Single changes in a nanobody designed against a Microbacterium DUF1643 protein

A glutamate on one of the target's helices stood out at the binding site, where a tyrosine and arginines from the starting nanobody converged on it. The target was a DUF1643 domain-containing protein from an unclassified Microbacterium, and the sequence used may represent one domain of it. All structures and changes in binding described here were computed, not measured.

Target sequence: MPGLTKRGKYTRRLLAILANPSLDQYSRTARRVQAAGTLLGFPDITIANLFAEPSKSSRDIRLLGCDRHGWLKARDLISRELRSADAVLLGFGTIPVSGLAKAHLDDQKAWLRRQLELASHAYVWQVGNARHPSRWHQYLSDRHGRTSGGTFEERLVEQLRQVPISDALSA

Starting nanobody (VHH) sequence: QVQLQESGGGLVQAGGSLRLSCAVSGITVENSTMYWYRQAPGKQRELVAIILGYNGTRYADSAKGRFTISRDNTKNTVYLQMDNLKPEDTAVYYCNARFAYERYWGQGTQVTVSS

Computed backbone of the complex, before any changes:
Amino acid sequence: MPGLTKRGKYTRRLLAILANPSLDQYSRTARRVQAAGTLLGFPDITIANLFAEPSKSSRDIRLLGCDRHGWLKARDLISRELRSADAVLLGFGTIPVSGLAKAHLDDQKAWLRRQLELASHAYVWQVGNARHPSRWHQYLSDRHGRTSGGTFEERLVEQLRQVPISDALSA
Amino acid sequence: QVQLQESGGGLVQAGGSLRLSCAVSGITVENSTMYWYRQAPGKQRELVAIILGYNGTRYADSAKGRFTISRDNTKNTVYLQMDNLKPEDTAVYYCNARFAYERYWGQGTQVTVSS
């Protein structure tokens, strides 16, 4: 049985915290998070979200995010996964909310920062300013003055950045 | 203040080996992305190897199979083991760290491979 001979080895896990579940782009998002995990030496990934209700567009969170339920539901998974995470990647991007939903988002980020501190994660990984993995290819594509073409992974390595949580989750 | 200091360079015969060290202070290699670059006379500086995360490693094609990047977090030091050296590997080798939003460079160590 493959892998059984390596039982007893601790497998490193990356927890990626994104915005909300995507029904249309899940496999692409998961593949890109897996690529980052592999590059960083975390072969296992888990994806969690700041908001637990799935949507097909960002407009859904503008409305659904006014209710606390989706934000609070997301906290249970994040808390559980943080207890076993070896590293954390933030990829929730810019979440296009205002009014009450914005207030809940701000509360969620403040809550997350406290959870990261309690779990002793002083640093987090990100691309750009917590850019969502669905946007990594566009962010990484820079043909201006390129000296090598580079694969997606080669460009991703240069843009994966570990930063203090105070910088990543400040207001 | 952040300091990176390379050592271990020198003159070696083709086919030989060297181990470069980069002693780091002011930041931790564990929380940094660490690089080795090299620059031969009259050439552009080029990437040789990267170590990041939990021992994730990447190598330039010219280094694959011959060079190994590693680190010792307790000594806050990064290494480049270079085996089967060729005259084309002659260059000044630089350690580089990316920590948060900054990059830091060492002064370099000369590696000369004679035929």

Residues were numbered sequentially along each chain, without an antibody numbering scheme. In the starting model, the glutamate, Glu158, was met by binder Tyr35, Arg98 and Arg103. The binder's CDR2 lay against target Arg12, Leu39, Leu40, Phe42, Glu154 and Val157, while CDR1 and CDR3 reached strand residues including Tyr123, Arg161 and Val163. Each mutant carried one binder change, made in the best design so far and compared with it.

F99Y added a hydroxyl to Phe99 in CDR3, whose ring rested against target Tyr123. Predicted affinity declined sharply from that of the starting design. The mutant could not be placed reliably on the target, so its contacts were unknown. The ring may have occupied a space with little room for extra atoms, or with no partner for a buried hydroxyl. Phe99 was retained.

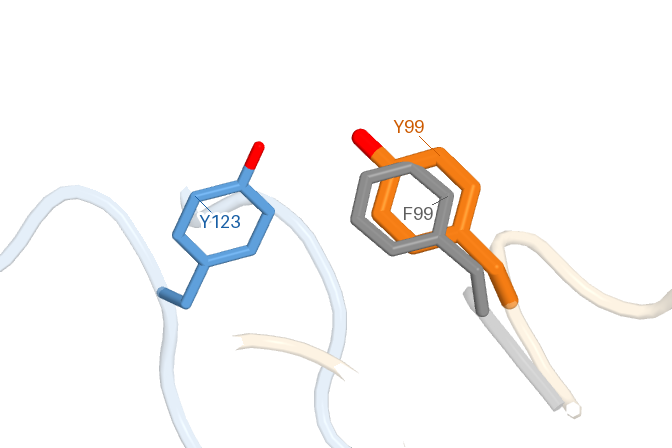
F99Y beside target Tyr123, with the mutant laid onto the earlier design's pose, the old side chain in gray, the new one in orange and target residues in blue. Each close-up shows one of several predicted models, with close polar atoms joined by dashes; the text counts only contacts that most of the models share.

Y35P replaced the CDR1 tyrosine that lay against target Glu158 and hydrogen-bonded to it. Once this change was made, the modelled interaction was severely undermined, and no dependable binding arrangement emerged. Proline cannot donate a hydrogen bond to a carboxylate and also restricts the backbone, so both the lost contact and a distorted fold could have contributed. The change was discarded.

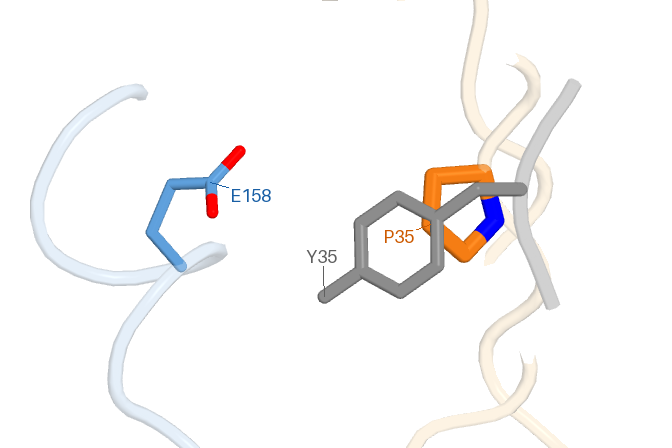
Y35P shown with target Glu158.

N31Y put an aromatic ring in place of Asn31 in CDR1, which contacted target Tyr123. The mutant was predicted to bind about as well as the starting design. Tyr31 touched both Tyr123 and Gln162 of the target, and binder Leu52 gained contact with target Trp125. The position evidently had room for a ring, but the extra contact alone seemed to bring no benefit. Asn31 stayed in place.

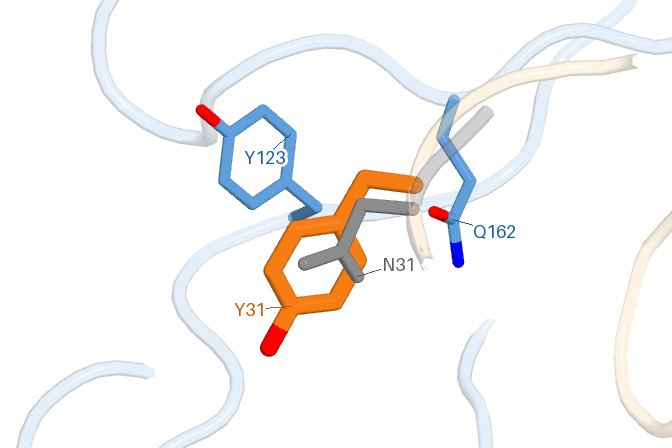
N31Y shown with target Tyr123 and Gln162.

R58G removed the side chain of Arg58 in CDR2, which lay across target Leu39 and Val157 and formed a salt bridge with Glu154. When binding was computed, the change hurt it badly, leaving the position of the nanobody uncertain. Arginine can cover hydrophobic residues with its aliphatic stem while its tip pairs with an acid. Glycine gave up both roles and probably loosened the backbone, and these effects could not be separated. Arg58 was kept.

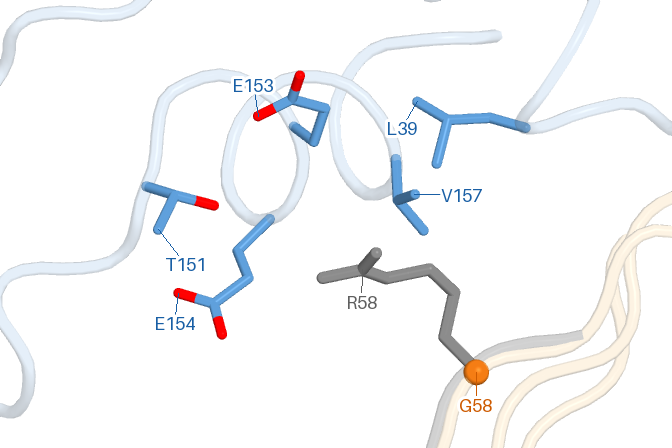
R58G, laid onto the earlier design's pose, with target Leu39, Glu153, Glu154 and Val157.

G56P altered a CDR2 glycine that only grazed target Leu39, Leu40 and Gly41. It made predicted binding much weaker, and no trustworthy complex was obtained. Glycine can adopt backbone angles that proline cannot, so the loop may have lost the shape needed to fit this part of the target. The mutant was set aside.

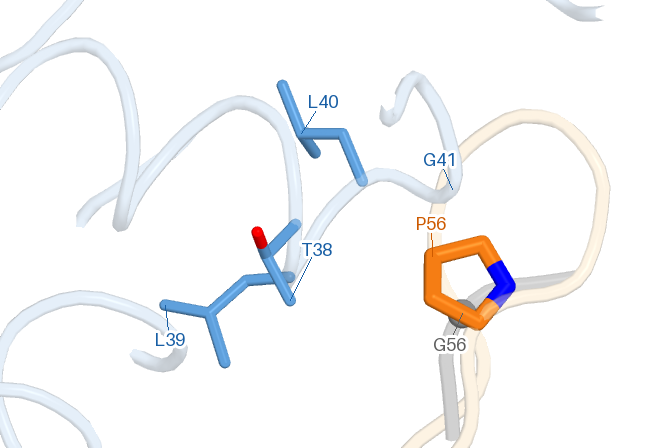
G56P shown with target Thr38, Leu39, Leu40 and Gly41.

G56L placed a hydrophobic side chain on the same glycine, next to target Leu39 and Leu40. With this change on the binder, expected binding fell far below that of the starting design, again without a well-defined complex. Nearby leucines were thus no guarantee that another would fit. Taken with the proline result, this suggested that position 56 needed either the backbone freedom of glycine or its lack of bulk. Gly56 remained.

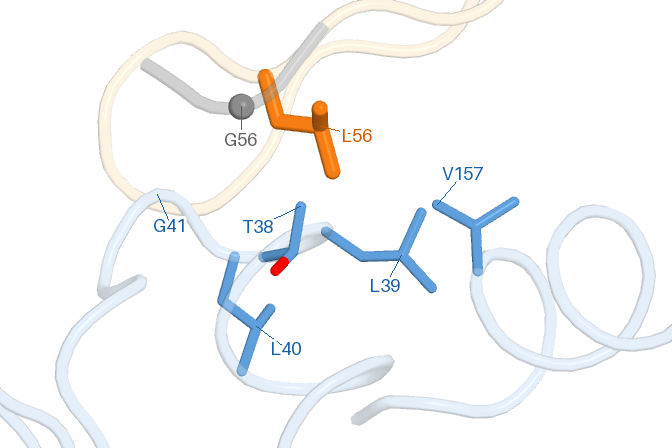
G56L shown with target Leu39, Leu40, Gly41 and Val157.

Y54G stripped the ring from Tyr54 in CDR2. This residue hydrogen-bonded to target Arg12, lay against Arg12 and Phe42, and made a main-chain hydrogen bond with Leu40. Computed affinity showed a steep decline, and the model did not settle on a binding mode. Glycine could in principle have kept the main-chain bond, so the loss pointed to the side chain, although added loop flexibility may also have mattered. The change was not adopted.

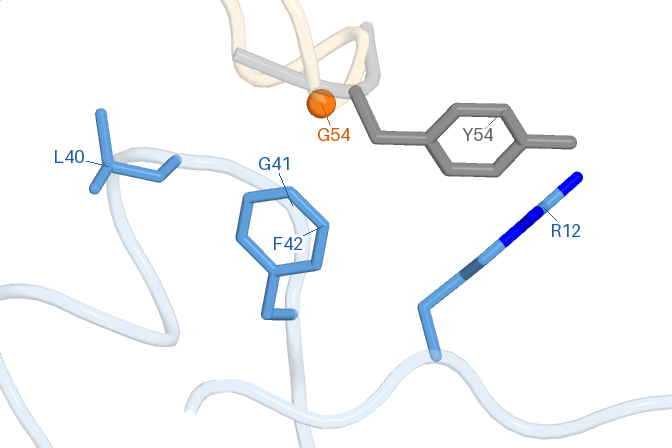
Y54G, laid onto the earlier design's pose, with target Arg12, Leu40, Gly41 and Phe42.

S32G shortened a CDR1 serine that had only marginal contact with target Gln162. With this change in place, the predicted interaction was weakened. Gly32 made no consistent contact with the target. In CDR3, the backbone of binder Ala100 gained a hydrogen bond to target Arg161, while Tyr101 lost contact with target Val163. These shifts suggested that serine helped indirectly, by supporting the arrangement of the loops, and it was retained.

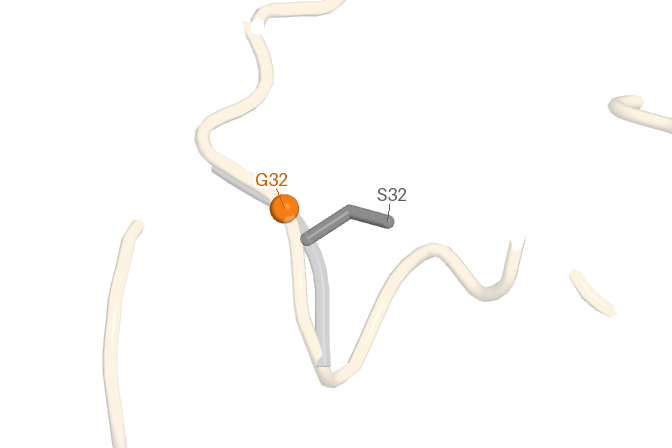
S32G, with no target residue close enough to be drawn.

N31H returned to the CDR1 asparagine beside target Tyr123, this time introducing an imidazole. In the model, the mutant looked like a better binder than the starting design. His31 touched target Tyr123 and Gln162, as tyrosine had, but also hydrogen-bonded to Gln162. A compact ring with suitably placed polar atoms appeared to suit this pairing of an aromatic residue and an amide. The N31H mutant became the best design so far.

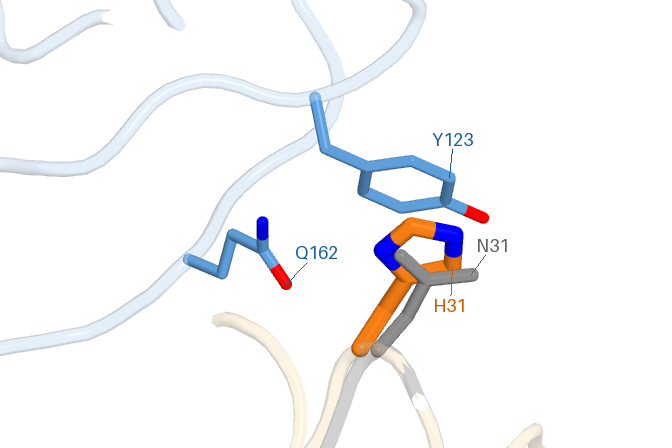
N31H shown with target Tyr123 and Gln162.

I50V trimmed a methyl group from Ile50 in CDR2, which contacted target Val157. On evaluation, the change neither helped nor hurt predicted binding. Val50 still reached Val157, suggesting that either branched hydrophobic residue could serve here. The best design so far kept Ile50.

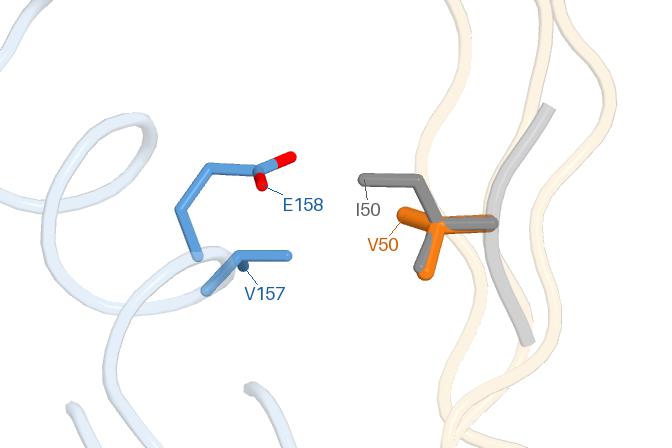
I50V shown with target Val157 and Glu158.

H31W enlarged the newly introduced histidine, which touched target Tyr123 and hydrogen-bonded to Gln162. It made modelled binding weaker. Trp31 remained against both residues but lacked the hydrogen bond, and binder Tyr54 also lost its hydrogen bond to target Arg12. The bulkier ring may have shifted the nanobody slightly. As with tyrosine, ring size seemed a poor substitute for a well-placed polar group, and His31 was kept.

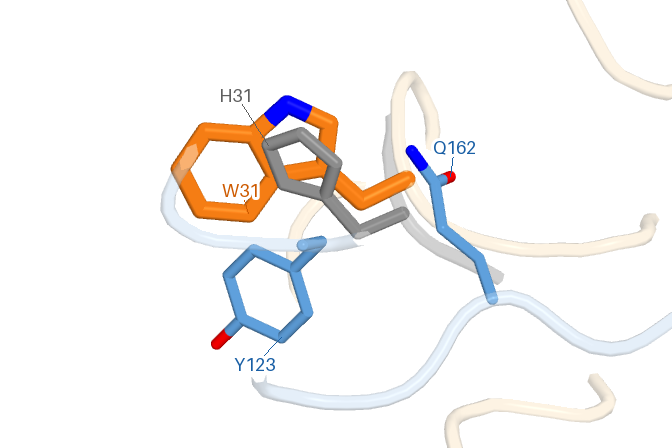
H31W shown with target Tyr123 and Gln162.

R103N replaced the CDR3 arginine that formed a salt bridge with target Glu158 by a shorter, neutral residue. Predicted binding went down relative to the best design so far. Asn103 merely brushed target Arg161, and binder Tyr35 lost both its hydrogen bond and its close contact with Glu158. Binder Tyr101 left Arg161 and hydrogen-bonded to target Gln126, while binder Arg98 came against Arg161. The salt bridge therefore seemed to help organize the surrounding contacts, and Arg103 was retained.

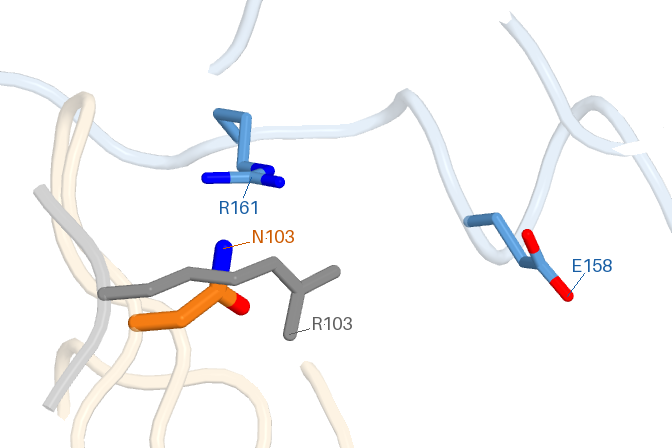
R103N shown with target Glu158 and Arg161.

Y54R exchanged the CDR2 tyrosine against target Arg12, Leu40 and Phe42 for a long, positively charged residue. Estimated affinity dropped far below that of the best design so far, and no credible placement was found. Repulsion from Arg12 was a plausible contributor. However, uncharged glycine had also fared very poorly, so the simplest shared explanation was loss of the tyrosine ring and hydroxyl. Tyr54 stayed.

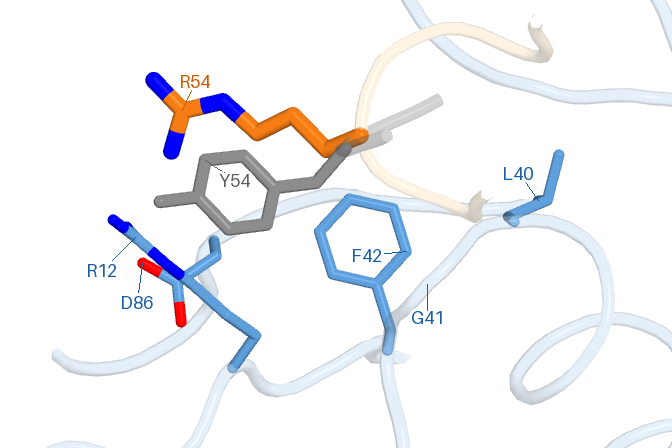
Y54R, laid onto the earlier design's pose, with target Arg12, Leu40, Phe42 and Asp86.

F99W put a larger ring at the CDR3 position that rested on target Tyr123. After this change, the computed interaction was weaker. Trp99 held no stable contact with the target, and a new hydrogen bond from the backbone of binder Ala100 to target Arg161 did not make up for it. Both tyrosine and tryptophan are larger and more polar than phenylalanine, consistent with a close, nonpolar fit at this position. Phe99 was again retained.

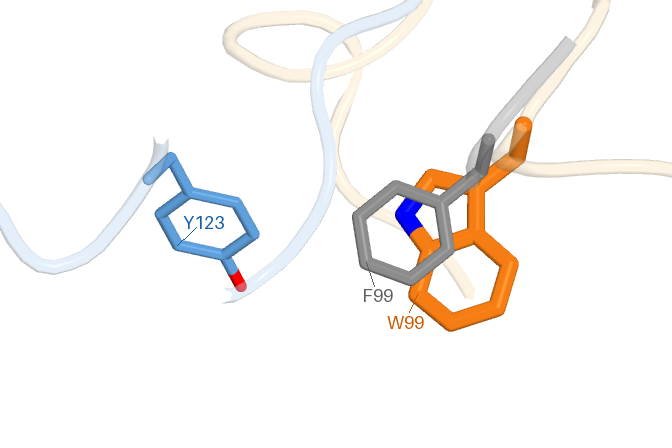
F99W shown with target Tyr123.

R98K changed the shape of a CDR3 side chain while keeping its charge. In the best design so far, Arg98 hydrogen-bonded to the backbone of target Glu158. The mutant was predicted to be the better binder of the two. Lys98 hydrogen-bonded to the backbone of target Val157, Glu158 and Leu160 and lay against Arg161. Carbonyl oxygens are often exposed at the end of a helix, and a compact ammonium group probably fitted among them better than a flat guanidinium. R98K was carried forward with N31H.

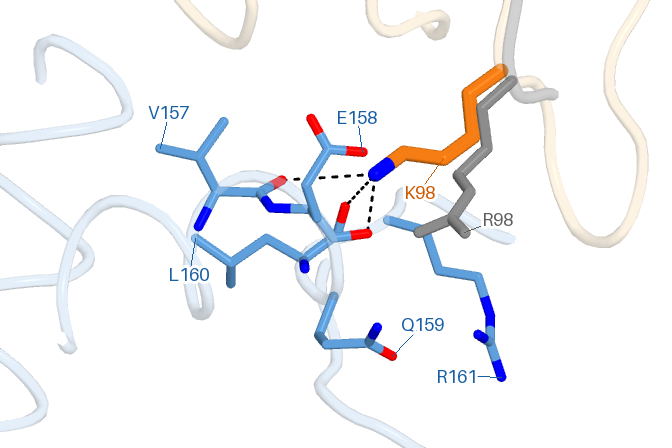
R98K shown with target Val157, Glu158, Gln159, Leu160 and Arg161.

E30R reversed the charge of Glu30 in CDR1, which made only glancing contact with target Gln162. Binding was modelled for this mutant, and the change hurt it. Arg30 remained just as peripheral, while binder Lys98 lost its hydrogen bond to the backbone of target Val157. The local contacts did not explain the decline, and an indirect effect on charge balance or loop position was only a possibility. Glu30 was kept.

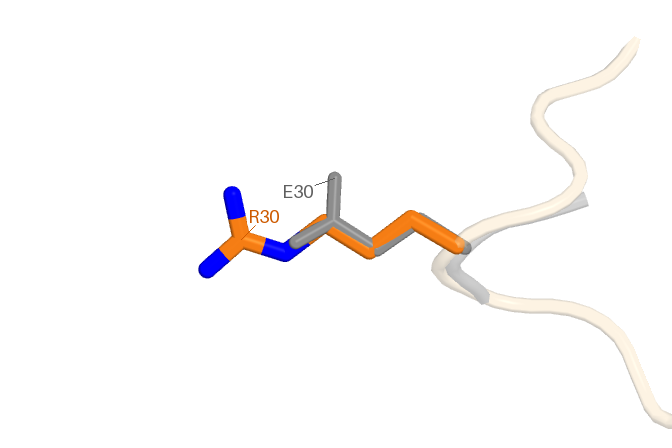
E30R, with no target residue near enough to be drawn.

L52I moved the branch point of a CDR2 leucine that contacted target Leu40. It made predicted binding stronger. Ile52 kept the Leu40 contact and also reached target Trp125, suggesting a better fit to this hydrophobic patch at the same side-chain volume. Leu52 had touched Trp125 in the N31Y mutant without a net gain, so the quality of the fit may have mattered more than contact alone. L52I joined N31H and R98K in the best design so far.

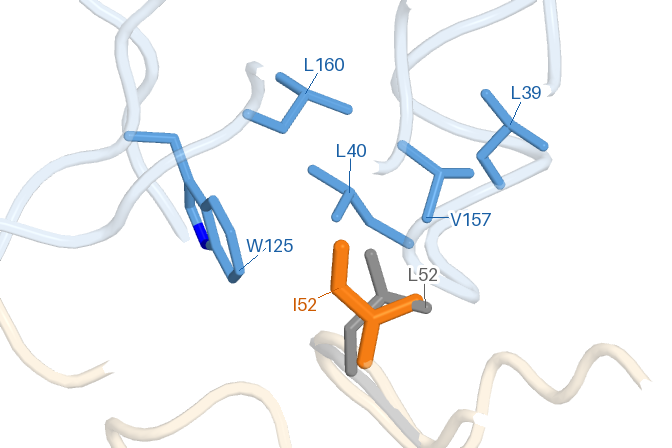
L52I shown with target Leu39, Leu40, Trp125, Val157 and Leu160.

G53Y introduced a large ring at a CDR2 glycine that lightly touched target Leu40 and Trp125. Expected binding fell steeply from that of the best design so far, and the complex could not be modelled with confidence. Tyrosine may have crowded the target or disturbed the loop between binder Ile52 and Tyr54. The change was rejected.

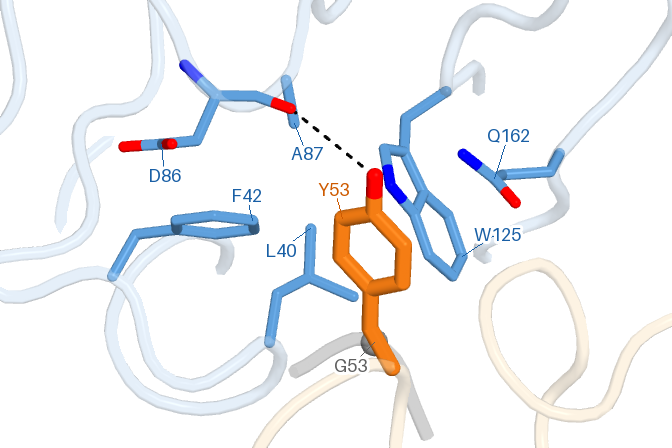
G53Y shown with target Leu40, Phe42, Asp86, Trp125 and Gln162.

The best design overall was N31H+L52I+R98K, which was predicted to bind far better than the starting nanobody and had a confidently modelled interface. In that model, the backbone of binder Ala100 hydrogen-bonded to target Arg161 and Gln162, and binder Tyr101 extended to target Asp167. Some earlier contacts were absent, including the hydrogen bonds from His31 to target Gln162 and from Lys98 to target Val157, and the salt bridge from Arg58 to target Glu154. Explanations resting on those bonds therefore remained tentative.

Final nanobody sequence: QVQLQESGGGLVQAGGSLRLSCAVSGITVEHSTMYWYRQAPGKQRELVAIIIGYNGTRYADSAKGRFTISRDNTKNTVYLQMDNLKPEDTAVYYCNAKFAYERYWGQGTQVTVSS

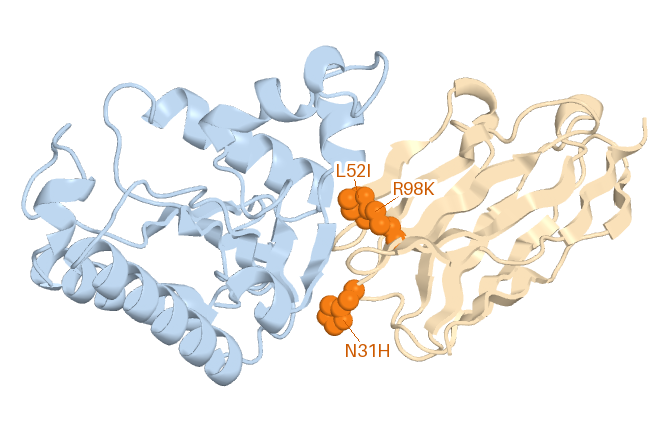
The whole final complex, with the target in pale blue, the binder in pale orange and the side chains that differ from the start as orange spheres.

Overall, the predictions favored a binder that met target Glu158 with a tyrosine at position 35 and an arginine at 103, and offered a lysine at 98 to the neighboring target backbone. In CDR2, they favored tyrosine at 54 against target Arg12 and Phe42, isoleucine at 52 against Leu40 and Trp125, and arginine at 58 with isoleucine or valine at 50 over Val157. Around target Tyr123 and Gln162, the preferred binder residues were phenylalanine at 99 and a compact, polar histidine at 31. The predictions argued against replacing Gly53 or Gly56 with the bulky or rigid residues tried, enlarging Phe99 or His31, removing the side chains that carried the interface, and putting arginine at 30 or glycine at 32. Every predicted gain came from a modest change in shape or hydrogen bonding at a position that already touched the target.